Student: The target is a WXG100 family type VII secretion target from Priestia: MNIDKTEKLLKEKEALDELDQKLLHYINQVKTEEHVFRQLVNELGTWKSGNGSESFEEASEDFLKTFGQKVSQLEAISIEISGAKQGIDALINVEMNKGPKW

The starting minibinder is: MSKAEALEIIMENLDEVEDVAEEKGNEKAIRLVRLMKKFYVFMFLDDDDDDEDEETLQSLVSQAEAFTRLILRKVADDDDDDDDD

Modelled complex:
């Protein structure tokens, strides 16, 4: 077992794990704010009846669709980070299995 | 058009709507506009769409302009008169 190589791999995995945790936290905050956005749109949509309300709701859904596409891109990055961590785990397992059992 | 130019245009539109919403005392519109500002910063923050796709940026600007016009109209029409005789 190459201790220096294993230690480097663990350090890289830790860095990826910290990045992923920060990214997932950020995604969660953004999704919570999306809920607030929908509430505000609904409240403004009941403000003064008329044809403007339907166009307003449609425009808000178009905005949220665009916003949702960006959130999905960030979620895909998180999935890629998870894959990279699994790849590092596999490399660590290879290094540990090179060690003699004695 | 750059991402910074697109965001600036979007923020100018949102600032105009926010000013009118504040003048009218419409707290819900103020909160909505401020949240939209956060969302657009978020959409443009990152980074790694290194392809500054000009058509995509123009589409986002056009979408923001359309939506902000609708918000502005709802806020500005707050005292719409009905003939209630």
């Amino acid at each position: 077992m190459n201790i220096d190589k294993t230690e480097k791999l663990l350090k890289e995995k830790e860095a990826l794990d910290e990045l992923d945790q920060k990214l997932l936290h950020y995604i969660n905050q953004v999704k919570t704010e999306e809920h607030v956005f929908r509430q505000l749109v609904n409240e403004l949509g009941t403000w003064k009846s008329g044809n403007g309300s339907e166009s307003f709701e449609e425009a808000s859904e178009d905005f949220l669709k665009t916003f949702g596409q960006k959130v999905s891109q960030l979620e895909a990055i998180s999935i890629e980070i998870s894959g990279a961590k699994q790849g590092i785990d596999a490399l660590i397992n290879v290094e540990m299995n090179k060690g003699p059992k004695w | 058009m750059s991402k910074a130019e697109a965001l600036e245009i979007i923020m100018e539109n949102l600032d105009e709507v926010e000013d009118v919403a504040e003048e009218k005392g419409n707290e819900k519109a103020i909160r909505l506009v401020r949240l939209m500002k956060k969302f657009y910063v978020f959409m443009f923050l990152d980074d790694d769409d290194d392809d500054e796709d000009e058509e995509t940026l123009q589409s986002l600007v056009s979408q923001a302009e359309a939506f902000t016009r609708l918000i502005l109209r709802k806020v500005a029409d707050d005292d719409d008169d009905d003939d209630d005789d």

All structures and binding effects here are model predictions, so experiments might show something different.

What do F39D and M43Q do to the binder?

Tutor: This mutant ranks far lower, and the model cannot place it reliably. F39 and M43 both lie against the target's F63 and F67, with F39 also reaching F37. Polar replacements probably suit that aromatic surface poorly.

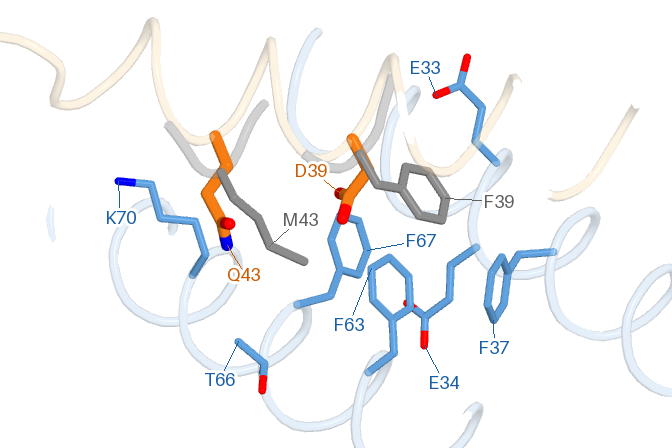
F39D and M43Q are overlaid on the starting pose near target F37, F63 and F67, with old side chains gray, new ones orange and target residues blue. These views use one predicted model apiece and draw its polar contacts as dashes; a bond that most other predictions lack is treated as absent in the text.

Student: What about K28D with Q63L?

Tutor: It is a far poorer predicted binder, again without a dependable placement. K28 forms a salt bridge with target E43, which aspartate could repel. Leucine cannot make Q63's hydrogen bonds to target T66 and the D62 backbone.

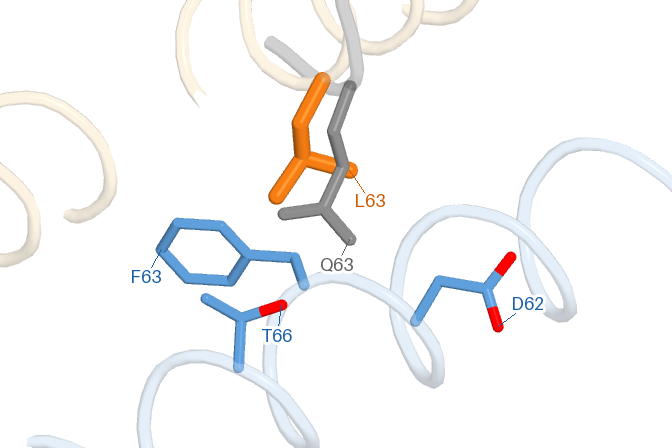
Q63L is overlaid on the starting pose beside target D62, F63 and T66.

Student: And D46A with L70R?

Tutor: That ranks lower. In the binder's loop, A46 gains target L74. On helix 3, R70 keeps target S55 and F56 and adds a hydrogen bond to S55, but binder F67 loses target F63. A charge beside F56 may be unfavorable.

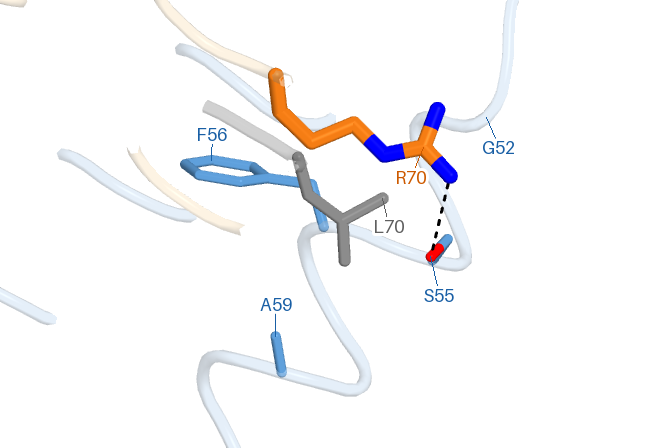
L70R is shown with target S55 and F56.

Student: How do F42V and S59R fare?

Tutor: They rank higher and become the baseline. On helix 2, valine keeps target Y26 and F67 but gives up V30, K70, V71 and L74. Binder position 59 makes no lasting contact before or after, so the contacts don't readily explain the gain.

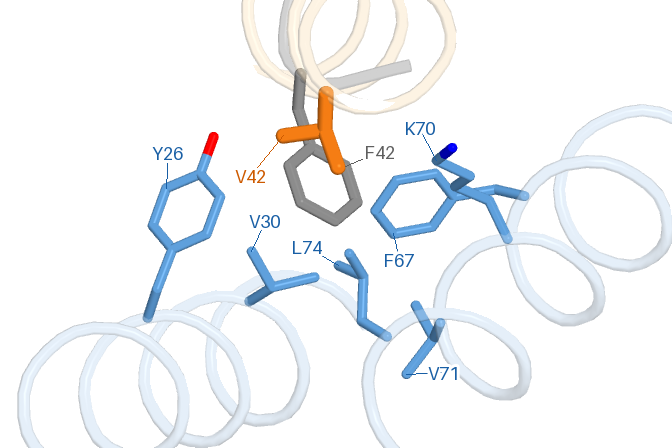
F42V is shown among target Y26, V30, F67 and L74.

Student: From there, what about R31E and L32Y?

Tutor: The mutant is far less likely to bind, by the model. E31 still touches target L40. Tyrosine trades target L40 and V41 for F56 and a hydrogen bond to S60, while binder Q63 loses its hydrogen bonds. The ring may be too bulky for leucine's site.

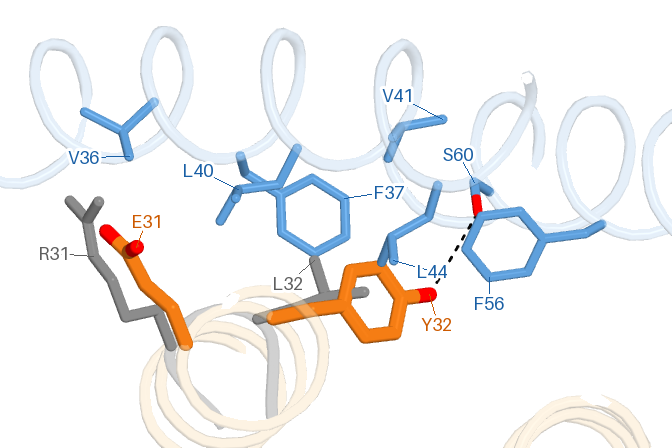
L32Y and R31E appear with target L40, V41, F56 and S60.

Student: What happens with A29N and I71H?

Tutor: They rank far lower, leaving the binder's placement uncertain. A29 rests on target L44 and I71 on target F56, so both substitutions bring polar groups to hydrophobic contacts. Either could be responsible.

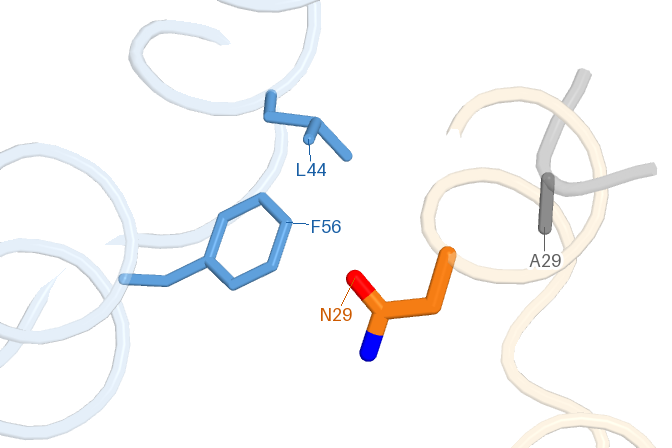
A29N is shown with target L44 and F56.

Student: And M43I with D47V?

Tutor: This is a better predicted binder, and both substitutions join the baseline. I43 keeps target T66 and F67, though not F63. In the loop, D47 only grazes target K70, whereas valine settles against I77, and the backbone of binder L45 gains a hydrogen bond to K70. Extending the hydrophobic interface plausibly helps.

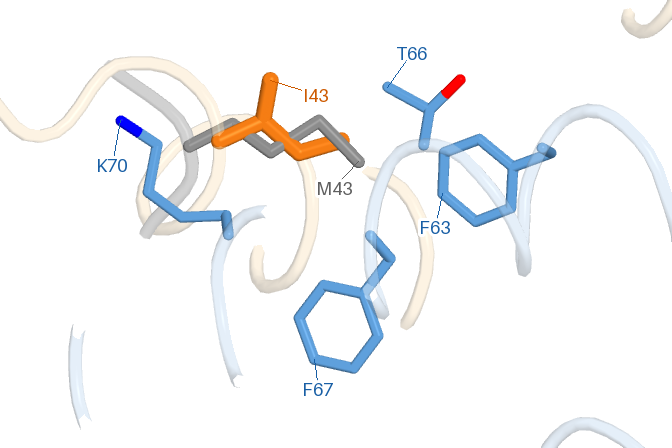
M43I appears beside target F63, T66 and F67.

Student: What do F67L and D78A do?

Tutor: The mutant ranks about the same, so the baseline stays. Leucine keeps target F56, A59, S60 and F63 but loses F37. A78 meets target W47 more fully, and its backbone hydrogen-bonds to K48. Gains and losses may cancel.

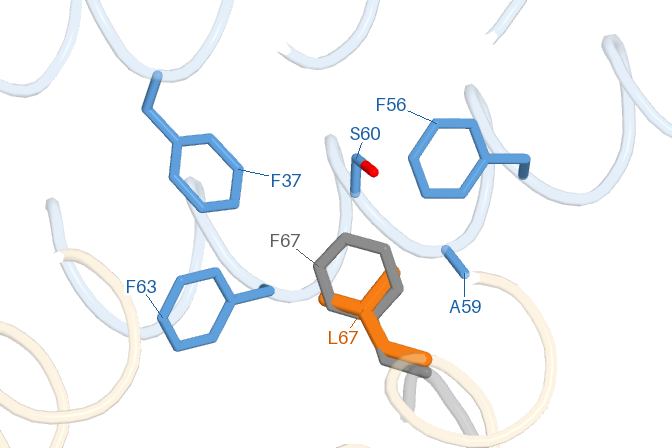
F67L is shown among target F37, F56 and F63.

Student: How about K28T and L35F?

Tutor: They rank lower. Threonine replaces the salt bridge to target E43 with a hydrogen bond. F35 adds target L40 to leucine's contacts, but binder L32 loses target L44, so the larger ring may disturb nearby packing.

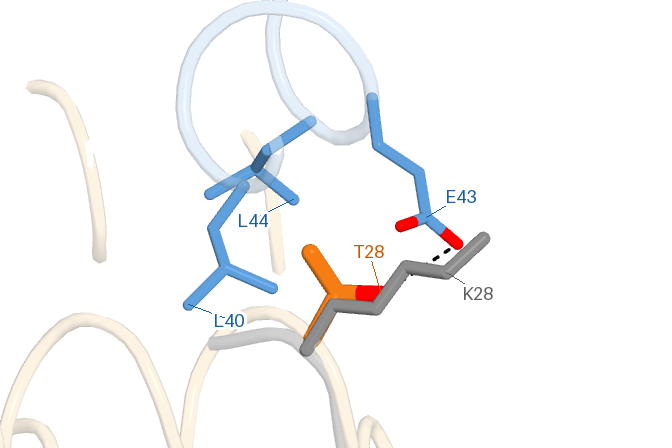
K28T appears with target L40, E43 and L44.

Student: And K28F with L35K, at the same positions?

Tutor: That gives a far poorer predicted binder. F28 loses target L40 and the E43 salt bridge. K35 pairs with target E33, but it also lies against the hydrophobic V36, F37 and L40, where burying a charge is probably costly.

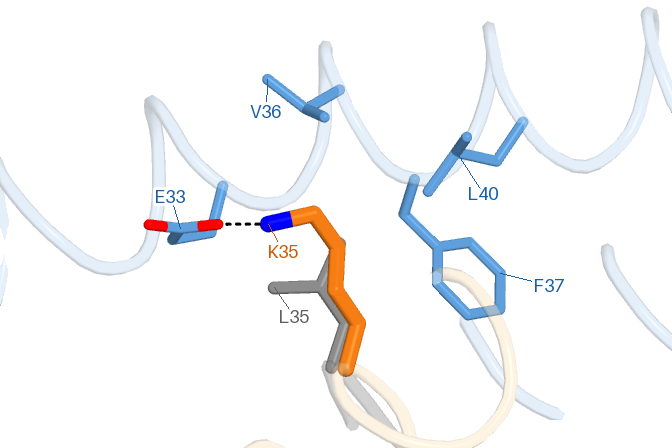
L35K is shown with target E33, V36, F37 and L40.

Student: What about K28L and Q63E?

Tutor: The ranking is essentially unchanged, and neither is kept. L28 gives up target L40 and the E43 salt bridge but reaches W47, while E63 loses glutamine's hydrogen bonds. Those polar links seem replaceable, perhaps because new packing compensates.

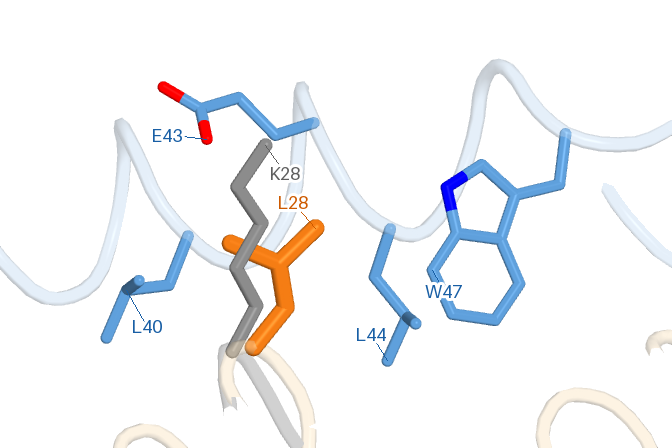
K28L appears near target E43, L44 and W47.

Student: How do K38L and F67W fare?

Tutor: By the model, the mutant is much less likely to bind. L38 still touches target E33 but cannot pair with its charge. Tryptophan keeps phenylalanine's partners and hydrogen-bonds to the target's A59 backbone, while binder M36 loses target F63. Crowding, the missing salt bridge or both may be responsible.

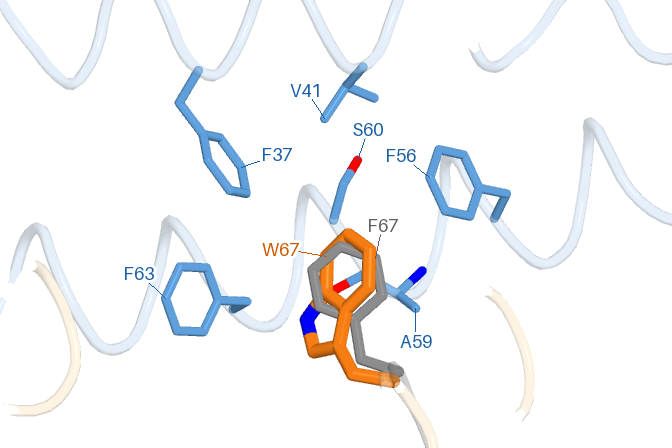
F67W is shown among target F37, F56, A59 and F63.

Student: What follows from V42D and V47Q?

Tutor: The mutant ranks lower. D42 hydrogen-bonds to target Y26 but leaves target F67, and Q47 loses valine's contact with target I77. This end of the interface appears to prefer nonpolar side chains.

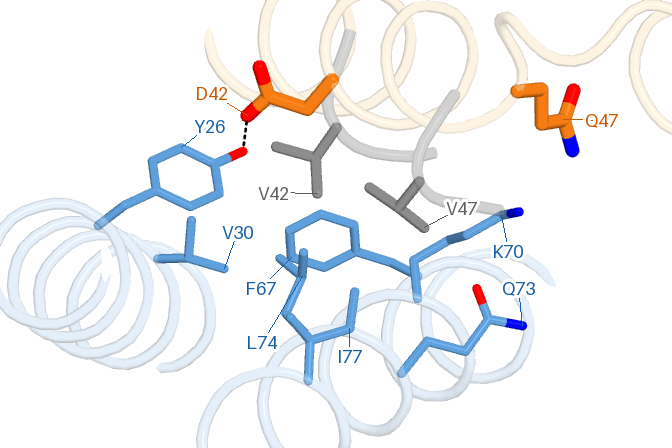
V42D and V47Q appear with target Y26, F67 and I77.

Student: And L35V with D48T?

Tutor: It is a poorer predicted binder. L35 spans target E33, V36 and F37, whereas the shorter valine reaches only F37. In the loop, T48 picks up target I77, apparently without making up the difference.

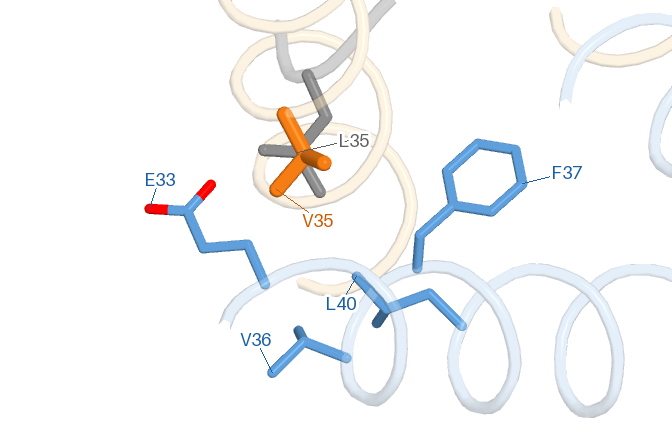
L35V is shown beside target E33, V36 and F37.

Student: What about K38M and V47F?

Tutor: They rank lower. Methionine stays against target E33 without the salt bridge, and F47 loses target I77 and finds no steady partner. Size may matter as well as hydrophobicity in this loop.

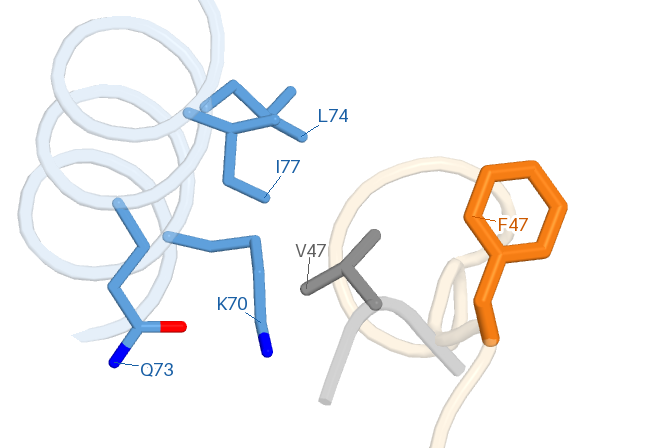
V47F appears near target Q73, L74 and I77.

Student: What do I43L and Q63H do?

Tutor: They make the design less likely to bind, by the model. L43 trades target F67 for K70, suggesting that branching matters for reaching the ring. Histidine exchanges glutamine's hydrogen bonds for one to the target's A59 backbone and lies against D62 and F63, while binder M36 loses F63.

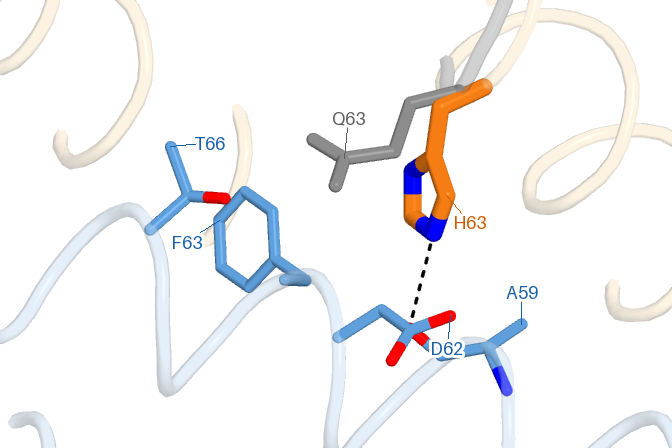
Q63H is shown with target A59, D62, F63 and T66.

Student: How about F39I with F67M?

Tutor: That ranks far lower. I39 keeps target F37, F63 and F67 but loses E33 and E34, and M67 loses target F37 and F63. Both replacements are hydrophobic, so the broad shape of at least one ring probably matters.

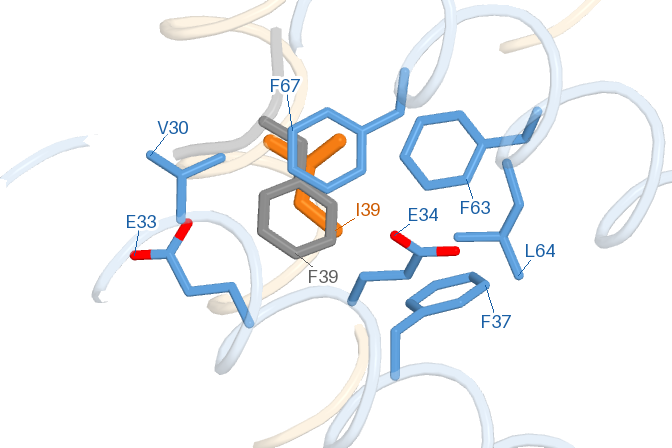
F39I appears among target E33, E34, F37, F63 and F67.

Student: And A66I with D78Q?

Tutor: This mutant ranks higher and becomes the baseline. I66 only brushes target E54 and A59, and Q78 loses aspartate's faint contact with target W47. Elsewhere, binder L32, M36 and F39 gain target W47, F56 and L64 respectively, while binder Q63 loses its earlier hydrogen bonds and binder F67 leaves F37. The benefit may be indirect, through shifted packing.

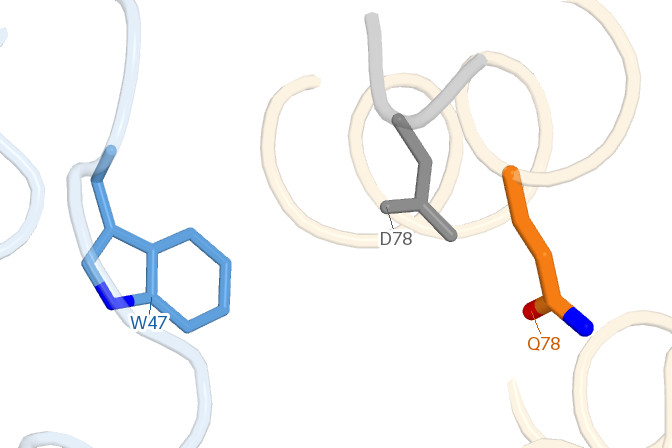
D78Q is shown with target W47.

Student: What happens with M36I and L70R?

Tutor: The result is a poorer predicted binder. I36 loses target F56, as does binder I71, while R70 keeps F56 but leaves target S49. Thinner packing around F56 may explain it. Both mutants containing L70R rank lower, though neither isolates it.

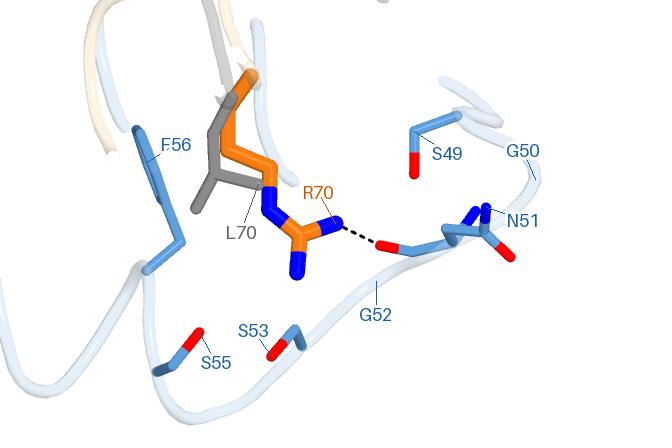
L70R appears beside target S49, S55 and F56.

Student: Which design is best overall?

Tutor: The one carrying F42V, M43I, D47V, S59R, A66I and D78Q, which ranks far higher than the start and has a confidently predicted interface: MSKAEALEIIMENLDEVEDVAEEKGNEKAIRLVRLMKKFYVVIFLDVDDDDEDEETLQRLVSQAEIFTRLILRKVADQDDDDDDD

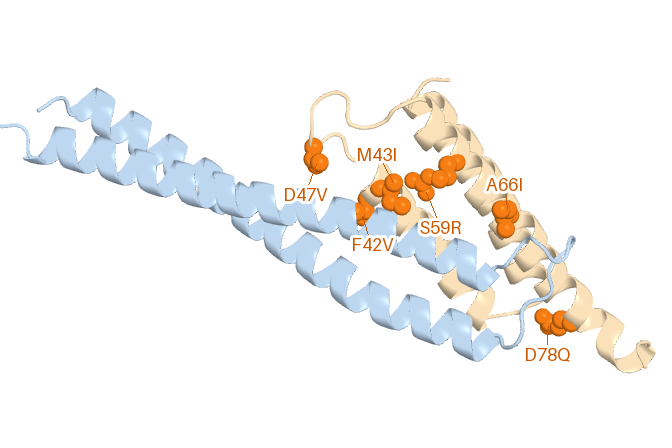
The whole final complex shows the target in pale blue, the binder in pale orange and the substituted side chains as orange spheres.

Student: So what does this target want from a binder?

Tutor: The predictions favor a closely fitted hydrophobic face. On binder helix 2, L32, L35, M36 and F39 surround target F37, with F39 also spanning target F63 and F67. On helix 3, binder F67, L70 and I71 cover target F56. Leucine seems tolerable at binder position 67, at least alongside D78A. Compact, branched side chains at binder positions 42, 43 and 47 extend the face over target Y26, F67 and I77.

Around that core, the predictions favor complementary charges: binder K28, K38 and R59 pair with target E43, E33 and D62 respectively. K38 looks worth keeping, while K28 and Q63 allow some change.

Since the substitutions come in pairs, lessons about single positions remain inferences. Still, the predictions favor keeping polar or charged groups off the hydrophobic face, avoiding larger rings at binder positions 32, 35, 47 and 67, and not shortening L35 or giving up packing just to add a hydrogen bond.